The starting design was a nanobody (VHH) modelled against an HK97 gp10 family phage protein from Nocardia. It lay across a mostly helical surface, touching it with framework residues and all three CDR loops. All structures and changes in binding described here were computed predictions, not experimental observations.

Target sequence, possibly one domain of the protein: MPYARVYGTRRLQATLKRAGVGMDDLRDMHRAAAELAAARARVIGPRRTGRLVGTVRVSGTKNAGVVRMGNSATPYAEPIHWGWPARNIPANPFVSRAAQETEAEWTALYEQRRDELLAQVRGV

Starting nanobody: QVQLQESGGGLVQAGGSLRLSCVASGRISSSDAVVWFRQAPGKERKFVAAIFGSRTVYAESVKGRFTISRDNAKNTVHLQMNSLKPEDTAVYYCHSSDSDDNRPYWGKGTQVTVSS

Predicted starting complex, target first:
């Protein structure tokens, strides 16, 4: 099934971990970052029936937010996303494009958490 | 089945304020993101602000002027819009997904018109 991963830069993730971010907090942040990308994917995805766009879903792992699309009722998800040249189906990687287009927004989520944690160290 | 309903739109002069509400008629977990989008005439829907748990994210064009907040007891998300500009004119939509089955939900939108 097609998917995209969203996460902060390697340096940003390392800073969050040194600042003491909890693993459940990190998973929640990853899920929220994935939802920002997924919301865009639902807007730009193919509109013909809306069925494929309706399968867009998110999860948060310890390492990344994940945006997935497709299920057993939409077996055509993979060829629509990645293309199928032998059948003249061009790629439409709308989940990957959505993640790229929202990078500023989901990156800001991680940056805001970093700043919150650094402010707590200062003891205000 | 979750349904979202936006309200609070209207006509306001530049520099004025409006407060939008997005009421959910079903279950929305506090960990689910609720996202405001807006769509100006002839343009694509664009991200405005999001809230998830206690965290918020804003588009750069609205940062410092708009504030998103959540009232979990009323299952409602608010968007406080201050210092409104004519370029804020758009239909504003709220969006979320059900954490149990990940189904997306959109409201019908509320019109905001800012006159100069």
């Amino acid at each position: 099934m097609p998917y995209a991963r969203v996460y902060g830069t390697r340096r940003l993730q390392a800073t969050l971990k040194r600042a003491g971010v909890g693993m459940d907090d990190l998973r929640d942040m990853h899920r929220a970052a994935a939802e920002l990308a997924a919301a865009r994917a639902r807007v730009i995805g193919p509109r013909r029936t809306g069925r494929l766009v309706g399968t867009v879903r998110v999860s948060g792992t310890k390492n990344a937010g994940v945006v997935r699309m497709g299920n057993s009722a939409t077996p055509y998800a993979e060829p629509i996303h990645w293309g199928w040249p032998a059948r003249n189906i061009p790629a439409n990687p709308f989940v990957s494009r959505a993640a790229q287009e929202t990078e500023a927004e989901w990156t800001a989520l991680y940056e805001q958490r970093r700043d919150e944690l650094l402010a707590q160290v200062r003891g205000v | 089945q979750v349904q979202l309903q936006e309200s609070g739109g209207g006509l306001v002069q530049a520099g004025g304020s409006l407060r939008l509400s997005c009421v959910a008629s079903g279950r929305i977990s506090s960990s689910d993101a609720v996202v405001w989008f807006r769509q100006a005439p002839g343009k694509e829907r664009k991200f405005v602000a999001a809230i998830f748990g206690s965290r918020t994210v804003y588009a750069e064009s609205v940062k410092g002027r708009f504030t998103i907040s959540r009232d979990n007891a009323k299952n409602t998300v608010h968007l406080q819009m201050n210092s409104l500009k004519p370029e804020d004119t758009a239909v504003y939509y709220c969006h979320s997904s059900d954490s149990d089955d990940n189904r997306p939900y959109w409201g019908k939108g509320t019109q905001v018109t800012v006159s100069s």

Numbering runs sequentially along each chain, without an antibody scheme. In the framework, Phe37, Phe47 and Trp106 rested on target Ala39, Leu36 and Val43, respectively, while Glu44 formed a salt bridge with target Arg40. Ala33 in CDR1 and Ser97 in CDR3 both met target Glu35. In CDR2, Phe52 lay against target Ala32 and Leu109, and Arg55 paired with target Asp25 but sat near the like charge of target Arg113. This design was the first reference, the running best from which variants were made and against which they were judged.

## Variant 1

Arg55Asp/Val57Thr was predicted to diminish binding greatly. The model could not place the variant reliably, so its contacts were unknown. Giving up the salt bridge to target Asp25 and putting a polar group beside target Leu109 may both have hurt.

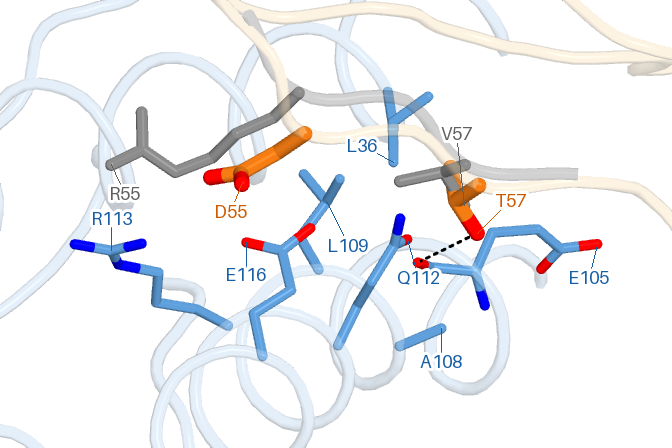
Arg55Asp/Val57Thr near target Glu105, Leu109 and Arg113, with old side chains gray, new ones orange and target residues blue. Only one of the repeated predictions is pictured each time, with dashes for its possible hydrogen bonds; some don't hold up in repeat predictions, and the text doesn't count them.

## Variant 2

Ala50Val/Ser97Arg was predicted to be tolerated, but offered no gain and was not kept. Val50 reached target Leu36, which alanine had only grazed. Arg97 turned a hydrogen bond with target Glu35 into a salt bridge, a benefit perhaps cancelled by repulsion from target Arg31 and Arg42.

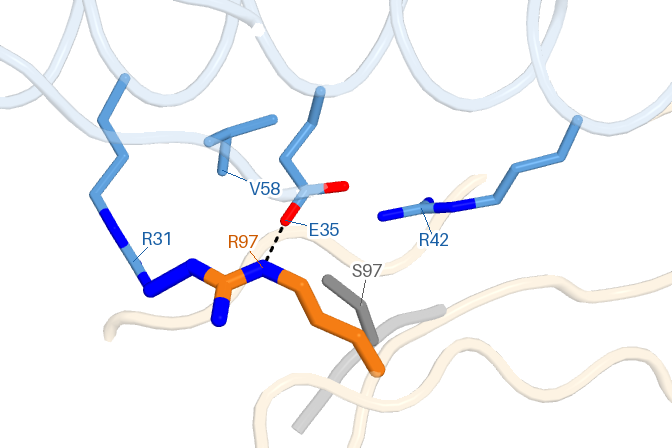
Ser97Arg among target Arg31, Glu35, Arg42 and Val58.

## Variant 3

With Val57Asp/Ser97Gly, predicted affinity decreased sharply. No trustworthy arrangement of the complex emerged. Aspartate was probably ill suited to valine's place against target Glu105 and Leu109, and glycine lacked the hydroxyl that had bonded to target Glu35.

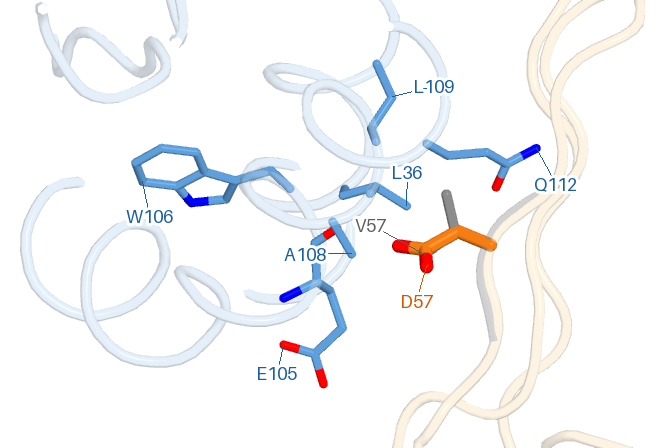
Val57Asp laid onto the reference pose, near target Glu105 and Leu109.

## Variant 4

Phe52Trp/Arg55Leu was predicted to boost binding greatly and became the reference. Trp52 kept the contacts with target Ala32 and Leu109 and added Asp28, Met29 and Arg113. Leu55 gave up the salt bridge but settled against target Leu109, Gln112, Arg113 and Glu116, while binder Ser54 gained a hydrogen bond to that glutamate. Long charged side chains have nonpolar stems on which a leucine can rest. Broader packing and relief of charge repulsion plausibly explained the pair's effect.

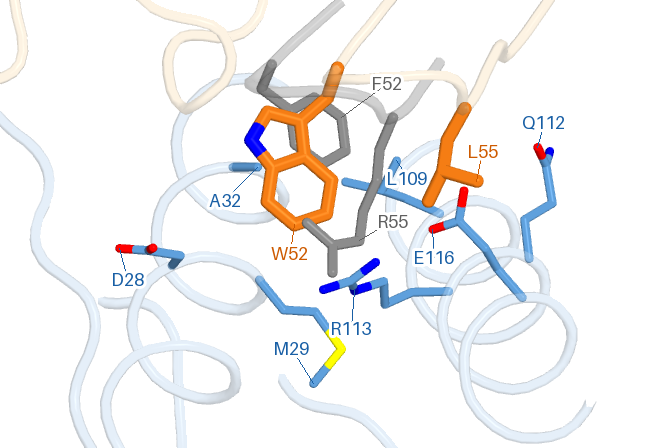
Phe52Trp/Arg55Leu with target Asp28, Met29, Ala32, Leu109, Arg113 and Glu116.

## Variant 5

Leu55Arg/Ser99Arg was far less likely to bind, by the model. Arg55 and Arg99 formed salt bridges with target Glu116 and Asp28, but approached target Arg113 and Arg31, respectively. These like charges, with the loss of leucine's packing on target Leu109 and Gln112, apparently outweighed the new ion pairs.

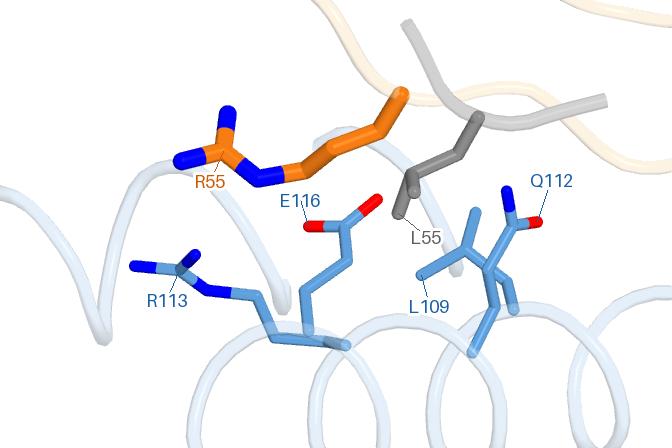
Leu55Arg beside target Leu109, Gln112, Arg113 and Glu116.

## Variant 6

Predicted affinity was much lower for Trp52Ser/Ser99Pro. Ser52 only brushed target Asp28 and Ala32, leaving most of tryptophan's patch uncovered. This seemed the likelier cause, since binder residue 99 hardly reached target Arg31 before or after.

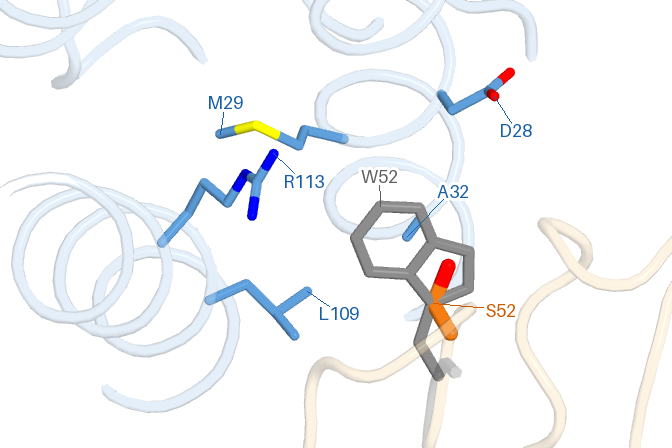
Trp52Ser facing target Asp28, Met29 and Ala32.

## Variant 7

Ala33Leu/Asp101Thr was predicted to be advantageous, and both mutations joined Trp52 and Leu55 in the reference. Leu33 retained alanine's contact with target Glu35 and extended to Leu36, a plausible hydrophobic gain. Binder residue 101 made no lasting contact in either form, although removing its charge may have contributed.

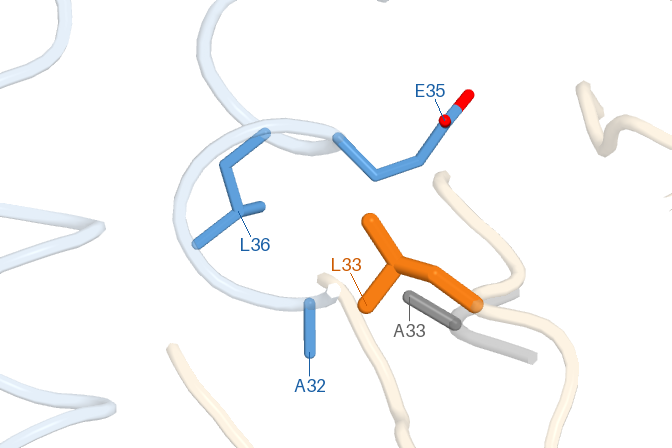
Ala33Leu beside target Ala32, Glu35 and Leu36.

## Variant 8

Trp52Val/Ser97Asp was predicted to diminish binding. Valine touched target Ala32 and Leu109 but missed Asp28 and Met29. Asp97 gained a salt bridge with target Arg42, yet replaced the hydrogen bond to target Glu35 with a probably unfavorable meeting of two acids.

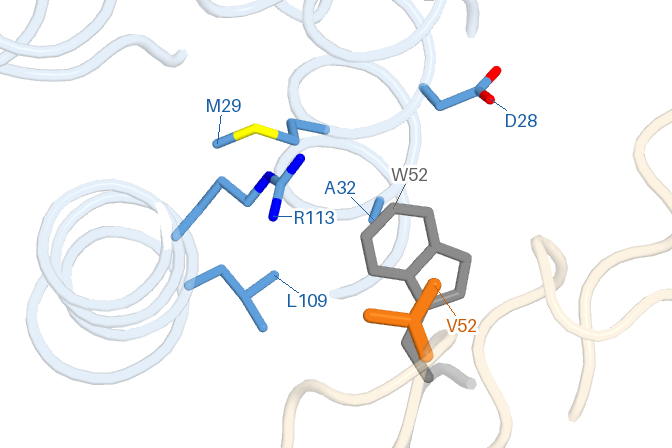
Trp52Val with target Asp28, Met29, Ala32 and Leu109.

## Variant 9

Trp52Glu/Leu55Phe was predicted to be severely damaging. Without a dependable model of the complex, contacts could not explain why. One possibility was that glutamate both covered less surface than tryptophan and repelled target Asp28.

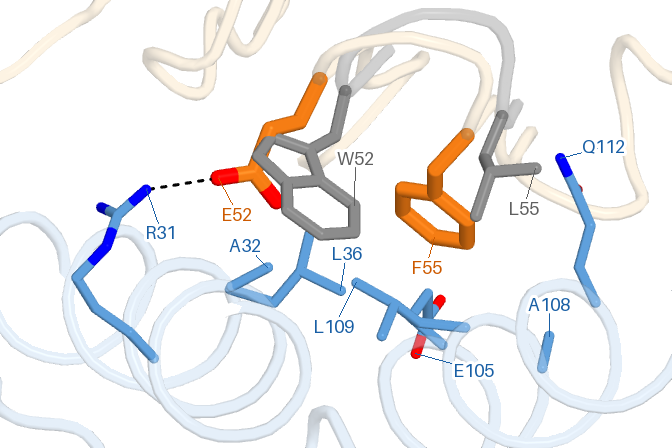
Trp52Glu/Leu55Phe with target Arg31, Ala32, Leu36 and Leu109.

## Variant 10

For Trp52Leu/Leu55Glu, predicted affinity decreased steeply. The binder's placement was again uncertain. In the reference geometry, these mutations would have shrunk one packing side chain and put an acid beside target Glu116.

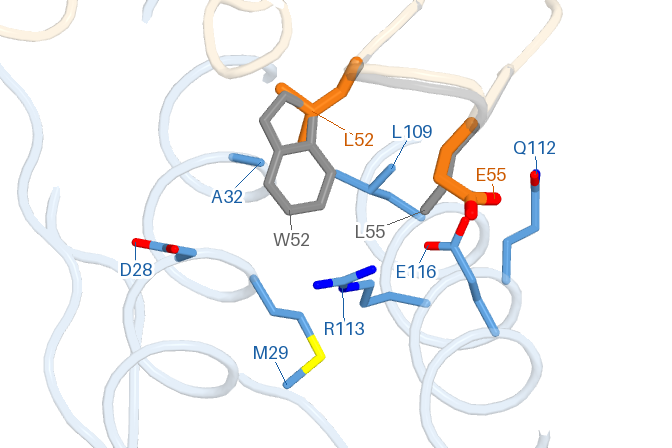
Trp52Leu/Leu55Glu laid onto the reference pose, near target Met29, Ala32, Arg113 and Glu116.

## Variant 11

Leu33Gly/Asn102Asp made binding much less likely, by the model. Gly33 lost the packing on target Glu35 and Leu36, and binder Trp52 slipped off target Asp28 and Met29. Asp102 still touched target Arg57 but no longer bonded to the Val58 backbone, possibly because aspartate lacks asparagine's amide donor.

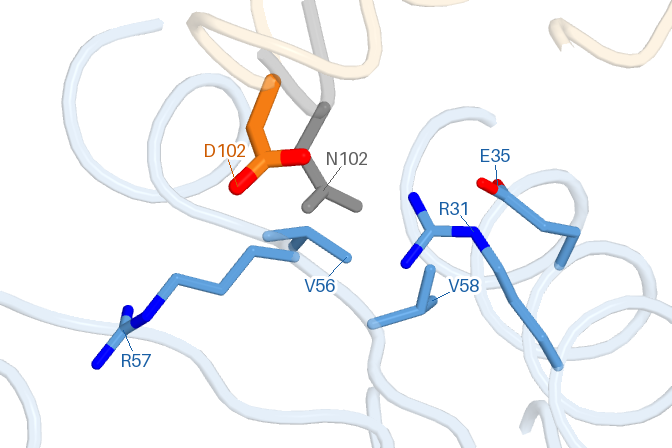
Asn102Asp near target Val56, Arg57 and Val58.

## Variant 12

Trp52Phe/Leu55Arg, which restored the starting CDR2, had far lower predicted affinity. Phe52 touched target Asp28 and Ala32 but missed Met29, and Arg55 returned to target Asp25, near Arg113. That salt bridge again seemed a poor substitute for packing.

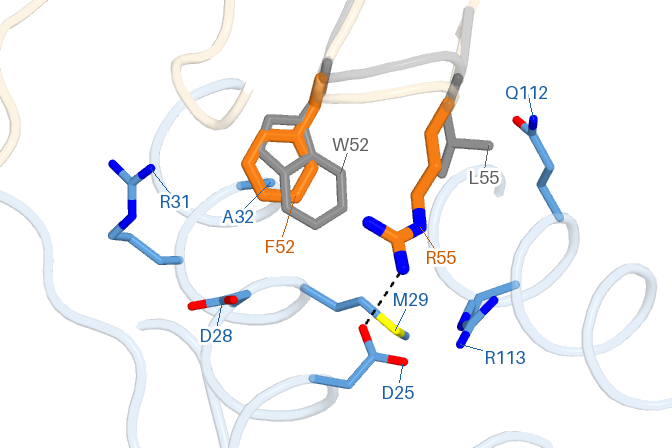
Trp52Phe/Leu55Arg with target Asp25, Asp28, Met29, Ala32 and Arg113.

## Variant 13

Predicted affinity decreased with Ser97His/Asn102Ser. His97 leaned on target Glu35 without serine's hydrogen bond. Ser102 lost the bond to target Val58 and gained a backbone hydrogen bond with target Arg42, which apparently did not make up for the losses.

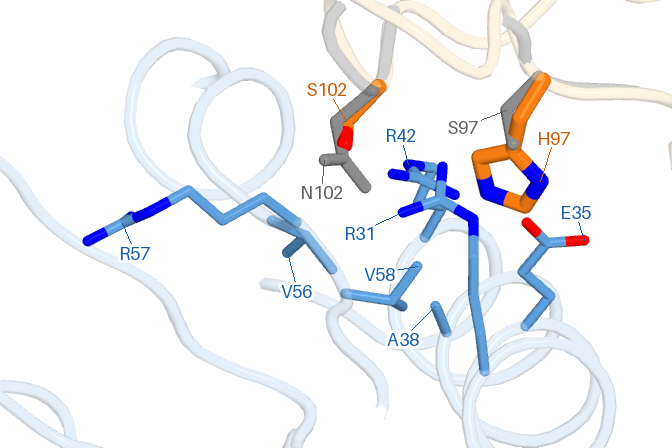
Ser97His/Asn102Ser near target Glu35, Arg42, Arg57 and Val58.

## Variant 14

Leu33Ser/Trp52Met was predicted to be highly damaging. Ser33 left target Leu36 and scarcely reached Glu35. Met52 touched target Ala32 and Leu36 but not Asp28 or Met29, and binder Leu55 lost target Gln112 and Arg113, suggesting that these packing positions supported one another.

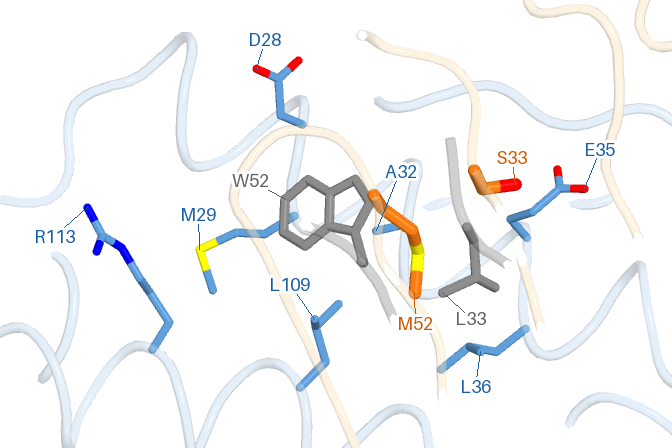
Leu33Ser/Trp52Met with target Asp28, Met29, Ala32, Glu35 and Leu36.

## Variant 15

By the model, Leu55Tyr/Asn102Leu was less likely to bind. Tyr55 hydrogen-bonded to target Glu116 as binder Ser54 ceased to, and it did not reach target Leu109. Leu102 had no polar side chain for the target Val58 backbone. Either mutation could have been responsible.

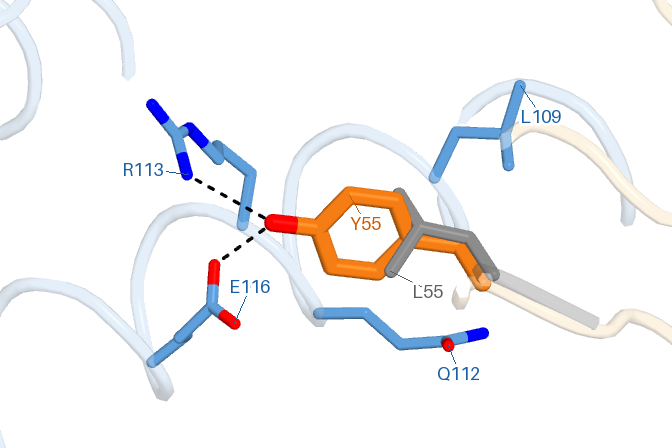
Leu55Tyr beside target Leu109, Gln112, Arg113 and Glu116.

## Variant 16

Leu33Thr/Leu55Asn lowered predicted affinity. Thr33 touched target Ala32 and Glu35 but missed Leu36, while Asn55 exchanged leucine's broad packing for a hydrogen bond to target Arg113. Polar groups appeared to serve this pair of positions less well.

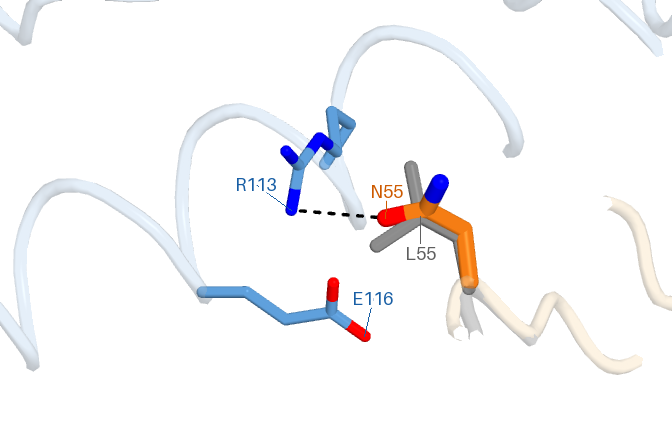
Leu55Asn near target Arg113 and Glu116, with the reference binder laid onto the variant's pose.

## Variant 17

Leu33Pro/Thr56Ile was predicted to diminish binding strongly. Ile56 preserved the backbone hydrogen bond to target Gln112, whereas Pro33 lost target Leu36 and binder Ser54 lost target Glu116. Proline's rigid backbone may also have disturbed CDR1.

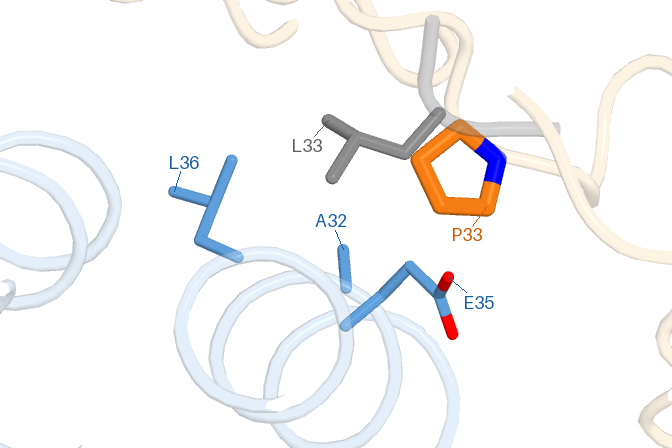
Leu33Pro beside target Ala32, Glu35 and Leu36.

## Variant 18

Thr56Asn/Ser99Gln left predicted affinity about unchanged and was not carried forward. The two positions kept their backbone hydrogen bonds to target Gln112 and Arg31, and Gln99 added packing on the latter. Reliance on the backbone probably explained this tolerance.

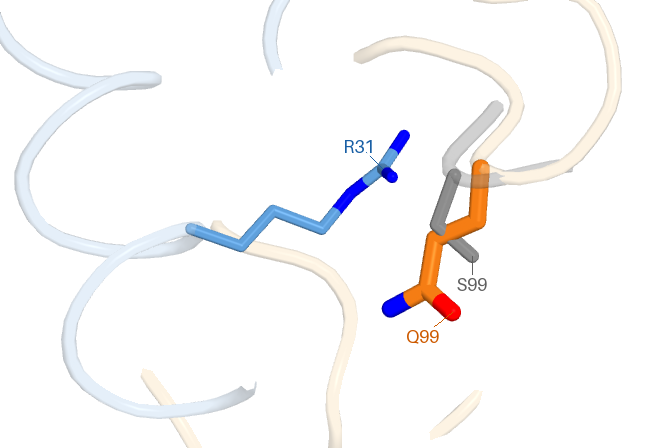
Ser99Gln beside target Arg31.

## Variant 19

With Trp52Leu/Asn102Phe, predicted affinity was much lower. Leu52 lost target Met29, and Phe102 rested on target Arg57 without bonding to Val58. Framework Phe37 and Arg45 also came away from target Val43, suggesting a wider shift of the binder.

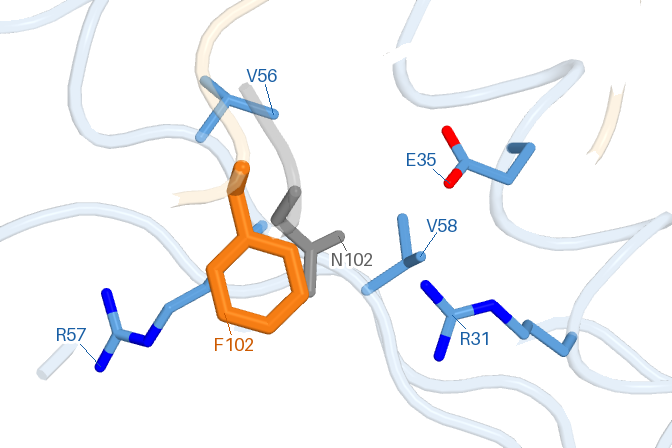
Asn102Phe near target Val56, Arg57 and Val58.

## The design and its interface

The best design was variant 7, carrying Ala33Leu/Phe52Trp/Arg55Leu/Asp101Thr. Its predicted affinity was far higher than that of the start, although its interface was modelled with only moderate confidence.

Final nanobody: QVQLQESGGGLVQAGGSLRLSCVASGRISSSDLVVWFRQAPGKERKFVAAIWGSLTVYAESVKGRFTISRDNAKNTVHLQMNSLKPEDTAVYYCHSSDSDTNRPYWGKGTQVTVSS

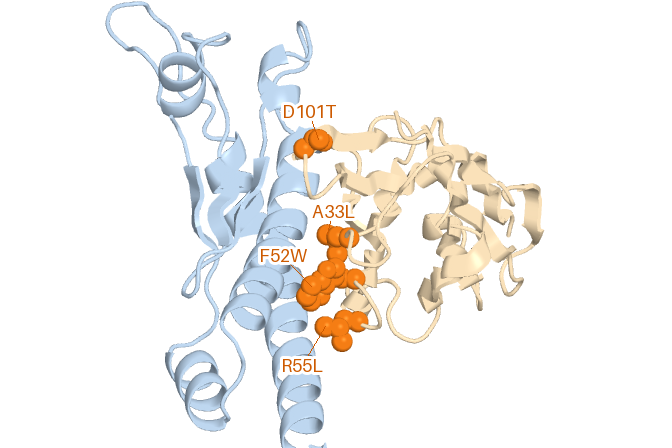
The final complex, with the target pale blue, the binder pale orange and side chains that differ from the start as orange spheres.

Because mutations came in pairs, preferences at single positions remained inferences. The predictions favored broad packing on the target's helices: a large aromatic tryptophan at binder position 52 over target Asp28, Met29 and Ala32, leucine at 55 against target Leu109, Gln112, Arg113 and Glu116, and leucine at 33 reaching target Leu36. Around these, they favored keeping nonpolar Val57 and the small polar Ser97 and Asn102, the last two hydrogen-bonded to target Glu35 and the Val58 backbone. Binder positions 56 and 99 allowed some variation, and the framework residues facing target Ala39, Arg40 and Val43 were never mutated. The predictions argued against shrinking binder residue 33 or 52, placing charge at 55 or 57, and trading packing for salt bridges where a like charge lay close by.